The starting design is an antibody Fv against a thioredoxin domain-containing protein from Alphaproteobacteria. Its heavy chain and CDR-L3 lie against a helical stretch of the target, while CDR-L1 reaches the neighbouring loops. All structures and binding effects here are computed, and none has been measured.

Target: MVLHETPVPVPEVVLLDADDAKRSLGDYRGKWVVLNFWATWCAPCRYEMPSLDRLQAAMPEIAVVPVATGRNAVAGIQRFYAEVAIANLPVLRDVKMDLSRGMGVLGLPVTVILNPECQEVARLIGDAEWDSASARAIMAALVKGP

Starting design: VH: QVQLTESGPGLVAPSQSLSITCTVSGFSLSSSLIHWVRQPPGKGLEWLVVILPDGSAYYNSALKSRLSISKDNSKSQVFLKMNSLQTDDTAMYYCARGLEMGYWGQGTTLTVSS VL: DIELTQSPATLSVTPGDSVSLSCRASQSVYNLLHWYQQKSHESPRLLIKYASTLESGIPSRFSGSGSGTDFTLSINSVETEDFGMYFCQQDFGDDPTFGGGTKLEIK

Here is the predicted structure of the unmutated complex.
Amino acid sequence: MVLHETPVPVPEVVLLDADDAKRSLGDYRGKWVVLNFWATWCAPCRYEMPSLDRLQAAMPEIAVVPVATGRNAVAGIQRFYAEVAIANLPVLRDVKMDLSRGMGVLGLPVTVILNPECQEVARLIGDAEWDSASARAIMAALVKGP
Amino acid sequence: QVQLTESGPGLVAPSQSLSITCTVSGFSLSSSLIHWVRQPPGKGLEWLVVILPDGSAYYNSALKSRLSISKDNSKSQVFLKMNSLQTDDTAMYYCARGLEMGYWGQGTTLTVSS
Amino acid sequence: DIELTQSPATLSVTPGDSVSLSCRASQSVYNLLHWYQQKSHESPRLLIKYASTLESGIPSRFSGSGSGTDFTLSINSVETEDFGMYFCQQDFGDDPTFGGGTKLEIK
Repeated sequence: MVLHETPVPVPEVVLLDADDAKRSLGDYRGKWVVLNFWATWCAPCRYEMPSLDRLQAAMPEIAVVPVATGRNAVAGIQRFYAEVAIANLPVLRDVKMDLSRGMGVLGLPVTVILNPECQEVARLIGDAEWDSASARAIMAALVKGP
Repeated sequence: QVQLTESGPGLVAPSQSLSITCTVSGFSLSSSLIHWVRQPPGKGLEWLVVILPDGSAYYNSALKSRLSISKDNSKSQVFLKMNSLQTDDTAMYYCARGLEMGYWGQGTTLTVSS
Repeated sequence: DIELTQSPATLSVTPGDSVSLSCRASQSVYNLLHWYQQKSHESPRLLIKYASTLESGIPSRFSGSGSGTDFTLSINSVETEDFGMYFCQQDFGDDPTFGGGTKLEIK
């Protein structure tokens, strides 16, 4: 995981939820955010998604926010979430790819850590076991602060 | 071992309703997706519906006004109903488990004839 | 709905031949395409998932390739047990849909 020396602002873009209602990352201000870029066709994204769900369950004080990148049918996302027993994660979609392009996401998966001011402080390119002891320790250290 | 078994009335008159059951074993309906897929004689496969672990469902857009699906997790049974049957609803009806439909029942034949 | 067009409709071969079956989607489905085999009087059997991933228990003579709109199922050295119907299926759209099938029959 790469830590930034200075927090980077996140573009203000419109996301869609499962009901096509407009959402934004600003809805998560005040919380540390694990922002995950994924897609239903992305094999390593699918592989890590259960660990992101378990991370959310273990740390209810943070927001784990998967964002389906590009066109992904809501029914397809929901069928996948059901297959792998996702219980704690929202459905959000970046259909036009405005968020992923604005944040320089070139491949999937990418996971970005946002501070409570909605600024990027770290990112990881590729999949991970997000409920591992080391991943939880990193998140606990970030939430604790200096 | 995963098993799925369909059962139904076999023969139904036009304008009546179909009610067929998928009975499962070797896994829990509370954690699995179940699809219904039909196949008219000598023809291809048509996806009908999926029921999710939480009981929500997604229906074939062309047929959704005539279909309903439900389940009883404690009985390991999934129920498909189809209203206003016509002769072109004659088909083999399968239930299948999983996102990629890796497990299939043997099917039950429905004939719609007067 | 996303339409899947399979060709040829029928393919007549001798055991030992290698064959390729085509599936074309009306729009990109990325890799969300699966292949099924259905022998006479049997239920469909999943062969290939996500365009190219062989399902557990399926012989290695089966392989899948393609992405987007053009997909191919290949059988290297057809065996007598391989005769039957082959269907592609997409899971990208709101409704999953199947192709019309290709019948693989003995010459």

Binder residues carry H: or L: for the heavy or light chain and are numbered sequentially along each. Unprefixed residues are the target's. The helical stretch runs through Ala75, Gln78, Arg79, Phe80, Ala82 and Glu83, and the loops present Thr40, Trp41 and Arg71. Each variant is compared with its parent, the best design up to that point.

The first variant has isoleucine in place of L:Asn31 and methionine in place of L:Asp94. The asparagine, in CDR-L1, rests against Trp41 and hydrogen-bonds to its backbone, while the aspartate, in CDR-L3, makes a backbone hydrogen bond to Arg79. Bearing these mutations, the binder is predicted to bind much less strongly. L:Met94 keeps its backbone bond, but L:Ile31 only grazes Trp41. Losing the asparagine's hydrogen bond may be the cost, though neither mutation is tested alone.

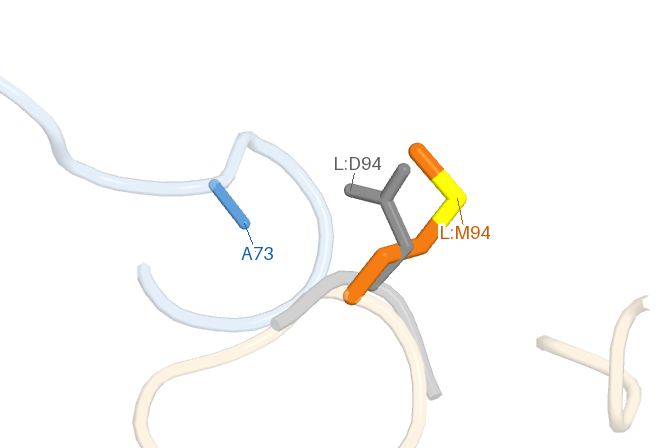
Methionine in place of L:Asp94 near Ala73, with the old side chain gray, the new one orange and the target blue. The close-ups each come from a single predicted structure, whose polar contacts are dashed; the text goes by what most predictions agree on, which may be fewer bonds.

Lysine goes in place of L:Asp91, a CDR-L3 residue salt-bridged to Arg79. The computed outcome is a greatly destabilized complex. No reliable pose emerges, probably because the lysine brings a positive charge up against the arginine.

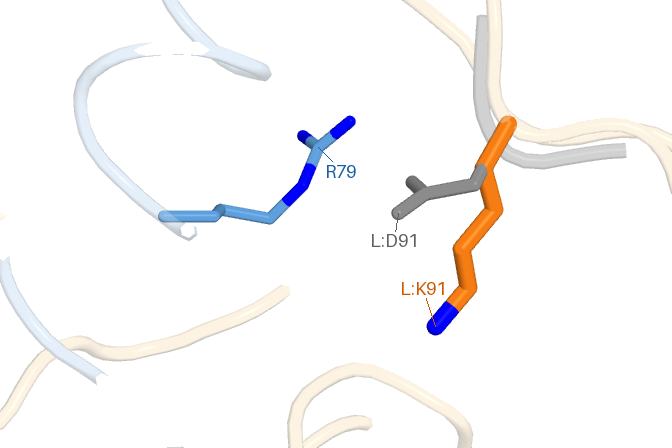
Lysine in place of L:Asp91, with Arg79.

Tyrosine goes in place of H:Pro53, which sits against Ala82 from CDR-H2. Predicted binding is far below the parent's. The binder cannot be placed with confidence; the large ring may not fit against the helix, or the loop may need proline's rigidity.

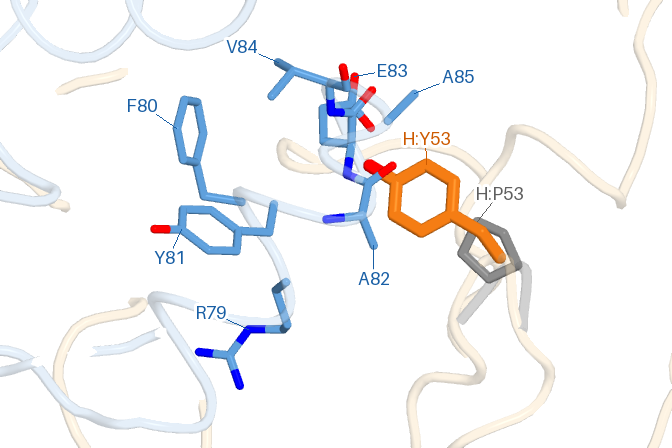
Tyrosine in place of H:Pro53, overlaid on the parent's pose beside Arg79 through Ala85.

Asparagine goes in place of L:Asp94, whose backbone bonds to Arg79. The model says this strengthens the interface, and the variant becomes the parent. The same backbone bond persists, so the contacts do not explain the gain. A neutral amide may be easier to bury here than a carboxylate.

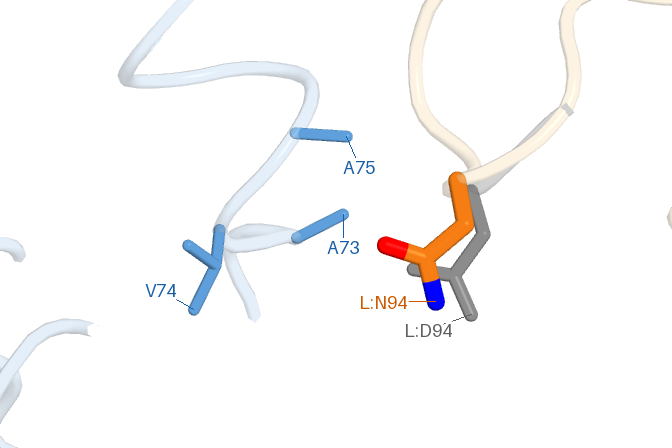
Asparagine in place of L:Asp94, with Ala73, Val74 and Ala75.

In CDR-L1, threonine goes in place of L:Ser28, which brushes Arg71, and phenylalanine in place of L:Leu32, which lies against Thr40 and Trp41. In this variant, the modelled interaction is greatly weakened. Its pose is uncertain. Phenylalanine may crowd the target loop, but the threonine could also contribute.

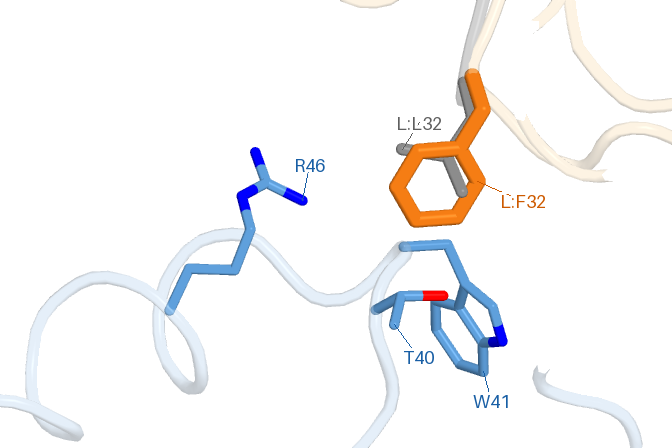
Phenylalanine in place of L:Leu32, overlaid on the parent's pose with Thr40, Trp41 and Arg46.

Serine in place of L:Leu32 is paired with glutamine in place of L:Pro96, a CDR-L3 residue touching Arg79. The expected effect is much weaker binding. No dependable pose is found. Both mutations make a nonpolar contact polar, so either or both could be responsible.

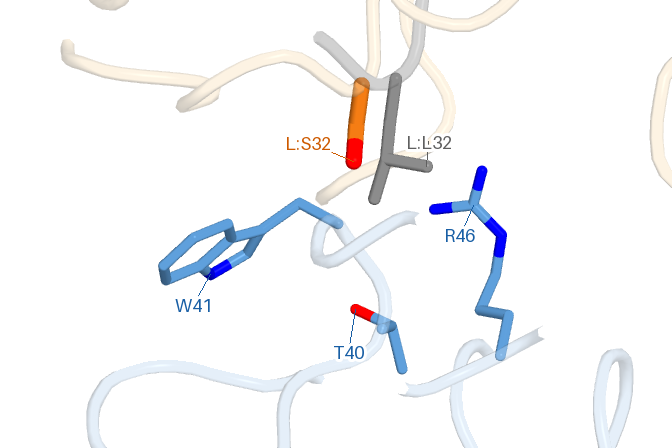
Serine in place of L:Leu32, with Thr40, Trp41 and Arg46.

Glutamate goes in place of L:Leu32, changing only this contact with Thr40 and Trp41. With it, the binder is predicted to hold the target far less tightly. The model settles on no pose, plausibly because a charge is costly to bury beside Trp41. Taken together, the variants here suggest a preference for a medium-sized hydrophobic side chain.

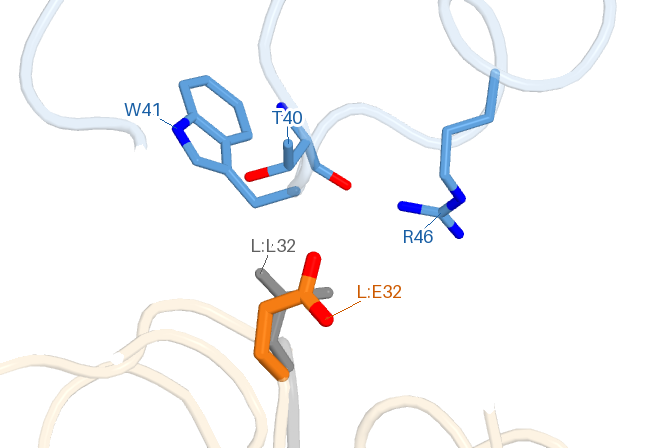
Glutamate in place of L:Leu32, overlaid on the parent's pose with Thr40, Trp41 and Arg46.

In CDR-L3, tyrosine goes in place of L:Phe92, which leans on Arg71, and glutamate in place of L:Gly93, whose backbone bonds to Arg79. The pair is computed to destabilize the complex. Both old contacts survive, L:Tyr92 adds a hydrogen bond to the Arg71 backbone, and L:Glu93 forms a salt bridge with Arg71. L:Asn94 also meets Ala75 and bonds to its backbone. These gains leave the loss unexplained, although replacing glycine could strain the loop.

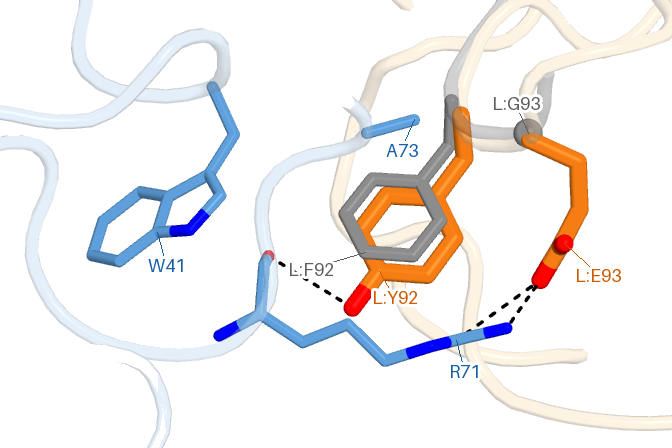
Tyrosine in place of L:Phe92 and glutamate in place of L:Gly93, with Trp41, Arg71 and Ala73.

Tryptophan goes in place of L:Pro96, next to Arg79. Modelled binding drops sharply against the parent. No trustworthy pose results, and the double ring may be too bulky for the space.

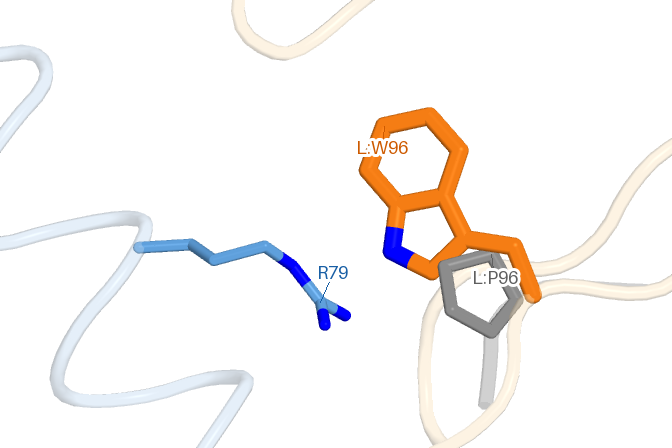
Tryptophan in place of L:Pro96, with Arg79.

Tyrosine goes in place of L:Pro96, at the same contact with Arg79. According to the model, this greatly strengthens the interface, and the variant becomes the parent. L:Tyr96 lies against Arg79, while L:Asp91 trades its salt bridge for a backbone hydrogen bond to that arginine. A single aromatic ring probably fits where tryptophan cannot, and may offer a cation–π interaction.

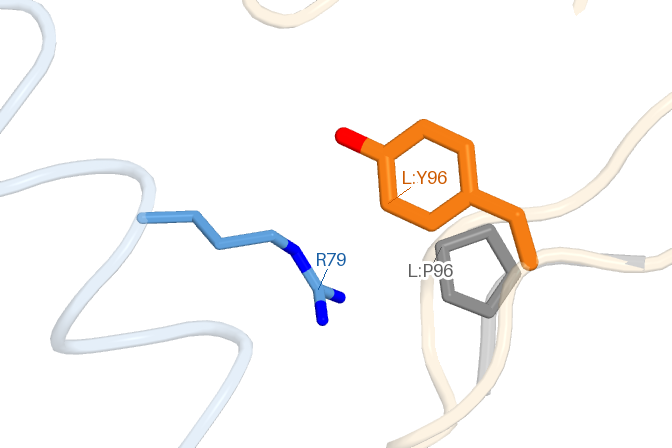
Tyrosine in place of L:Pro96, with Arg79.

Methionine goes in place of L:Tyr96, the ring now beside Arg79. The predicted interaction is weakened in this variant. L:Met96 still touches Arg79, the L:Asp91 salt bridge returns, and L:Asn94 bonds to the Ala75 backbone. The tyrosine ring thus seems to be worth more than those polar contacts.

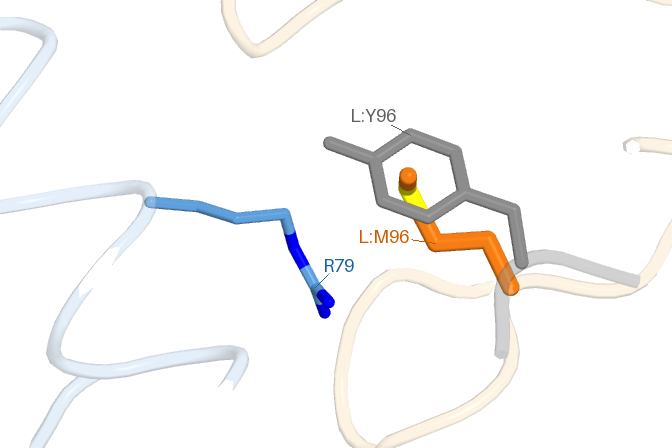
Methionine in place of L:Tyr96, with Arg79.

Glutamine goes in place of L:Asp91, which in this parent makes a backbone hydrogen bond to Arg79. Binding is expected to get weaker. L:Gln91 hardly reaches the arginine. Considering the lysine variant too, a short acidic side chain appears to suit this spot even without a salt bridge.

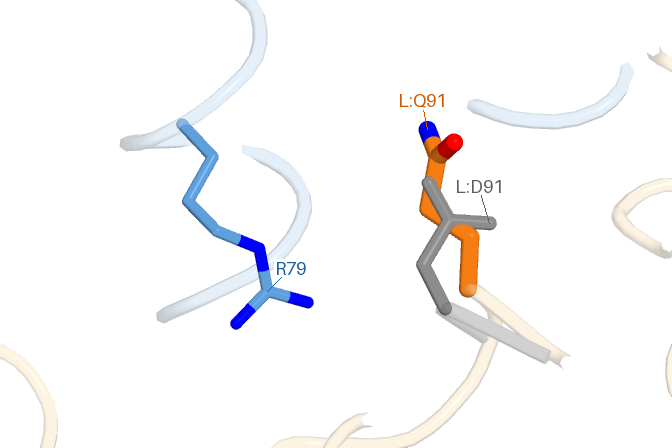
Glutamine in place of L:Asp91, with Arg79.

Valine goes in place of H:Leu33, the CDR-H1 residue spanning Arg79, Ala82 and Glu83. Carrying it, the binder has a far lower predicted affinity. Its placement becomes unreliable. Valine is also hydrophobic, but probably too short to fill the space against the helix.

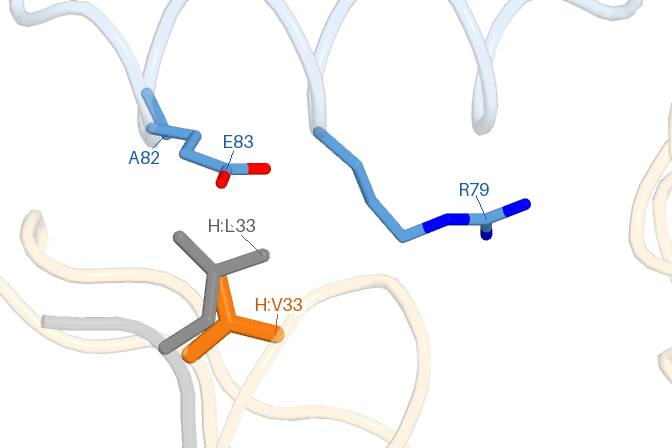
Valine in place of H:Leu33, with Arg79, Ala82 and Glu83.

Histidine goes in place of H:Tyr58, which contacts Ala75 and Gln78 from CDR-H2, and isoleucine in place of H:Glu100, a CDR-H3 acid close to the like-charged Glu83. The computed result is a more stable complex, and this variant becomes the parent. H:His58 touches Ala75 and Arg79 and hydrogen-bonds to Gln78, while H:Ile100 makes no lasting target contact. The gain could come from the new bond, from relieved repulsion, or from both.

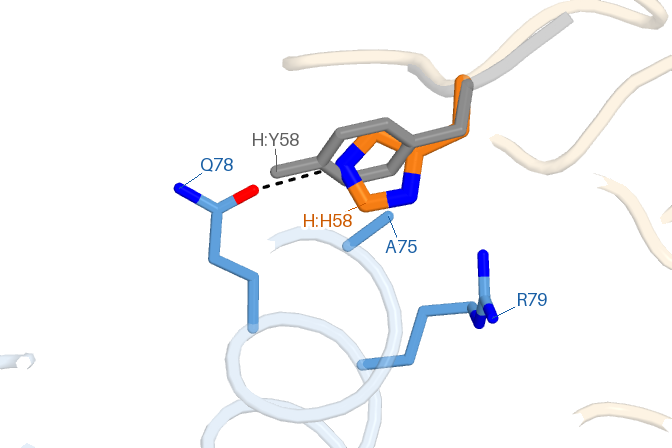
Histidine in place of H:Tyr58, with Ala75, Gln78 and Arg79.

Asparagine goes in place of L:Ser28, at the fringe of Arg71. Predicted binding is about level with the parent, which is kept. L:Asn28 gains a backbone hydrogen bond to Arg71, perhaps too peripheral to matter.

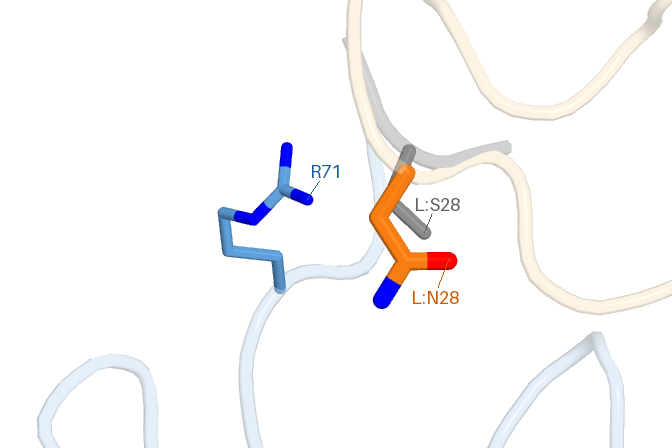
Asparagine in place of L:Ser28, with Arg71.

The best design overall carries L:Asn94, L:Tyr96, H:His58 and H:Ile100. It has a confidently modelled interface and is predicted to bind far better than the starting design.

Final design: VH: QVQLTESGPGLVAPSQSLSITCTVSGFSLSSSLIHWVRQPPGKGLEWLVVILPDGSAHYNSALKSRLSISKDNSKSQVFLKMNSLQTDDTAMYYCARGLIMGYWGQGTTLTVSS VL: DIELTQSPATLSVTPGDSVSLSCRASQSVYNLLHWYQQKSHESPRLLIKYASTLESGIPSRFSGSGSGTDFTLSINSVETEDFGMYFCQQDFGNDYTFGGGTKLEIK

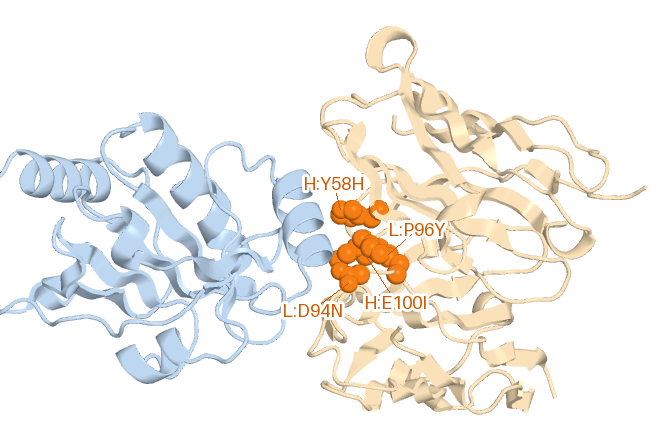
The final complex, with the target pale blue, the binder pale orange and the changed side chains as orange spheres.

The predictions favor a binder built around Arg79, with tyrosine at L:96, aspartate at L:91, neutral asparagine at L:94 and backbone hydrogen bonds from CDR-L3. Along the helix, they favor leucine at H:33, proline at H:53, and histidine at H:58 together with an uncharged H:100. H:Leu52 and H:Leu99 also line the helix but are untested. At Trp41, the preferred combination is a hydrogen-bonding asparagine at L:31 and leucine at L:32.

They disfavor positive charge facing Arg79, an acid at L:32, tyrosine at H:53, tryptophan at L:96 and a shortened H:33. Extra polar contacts to Arg71 bring no predicted gain in the variants tried, so a close fit around Arg79 and Trp41 appears to matter more.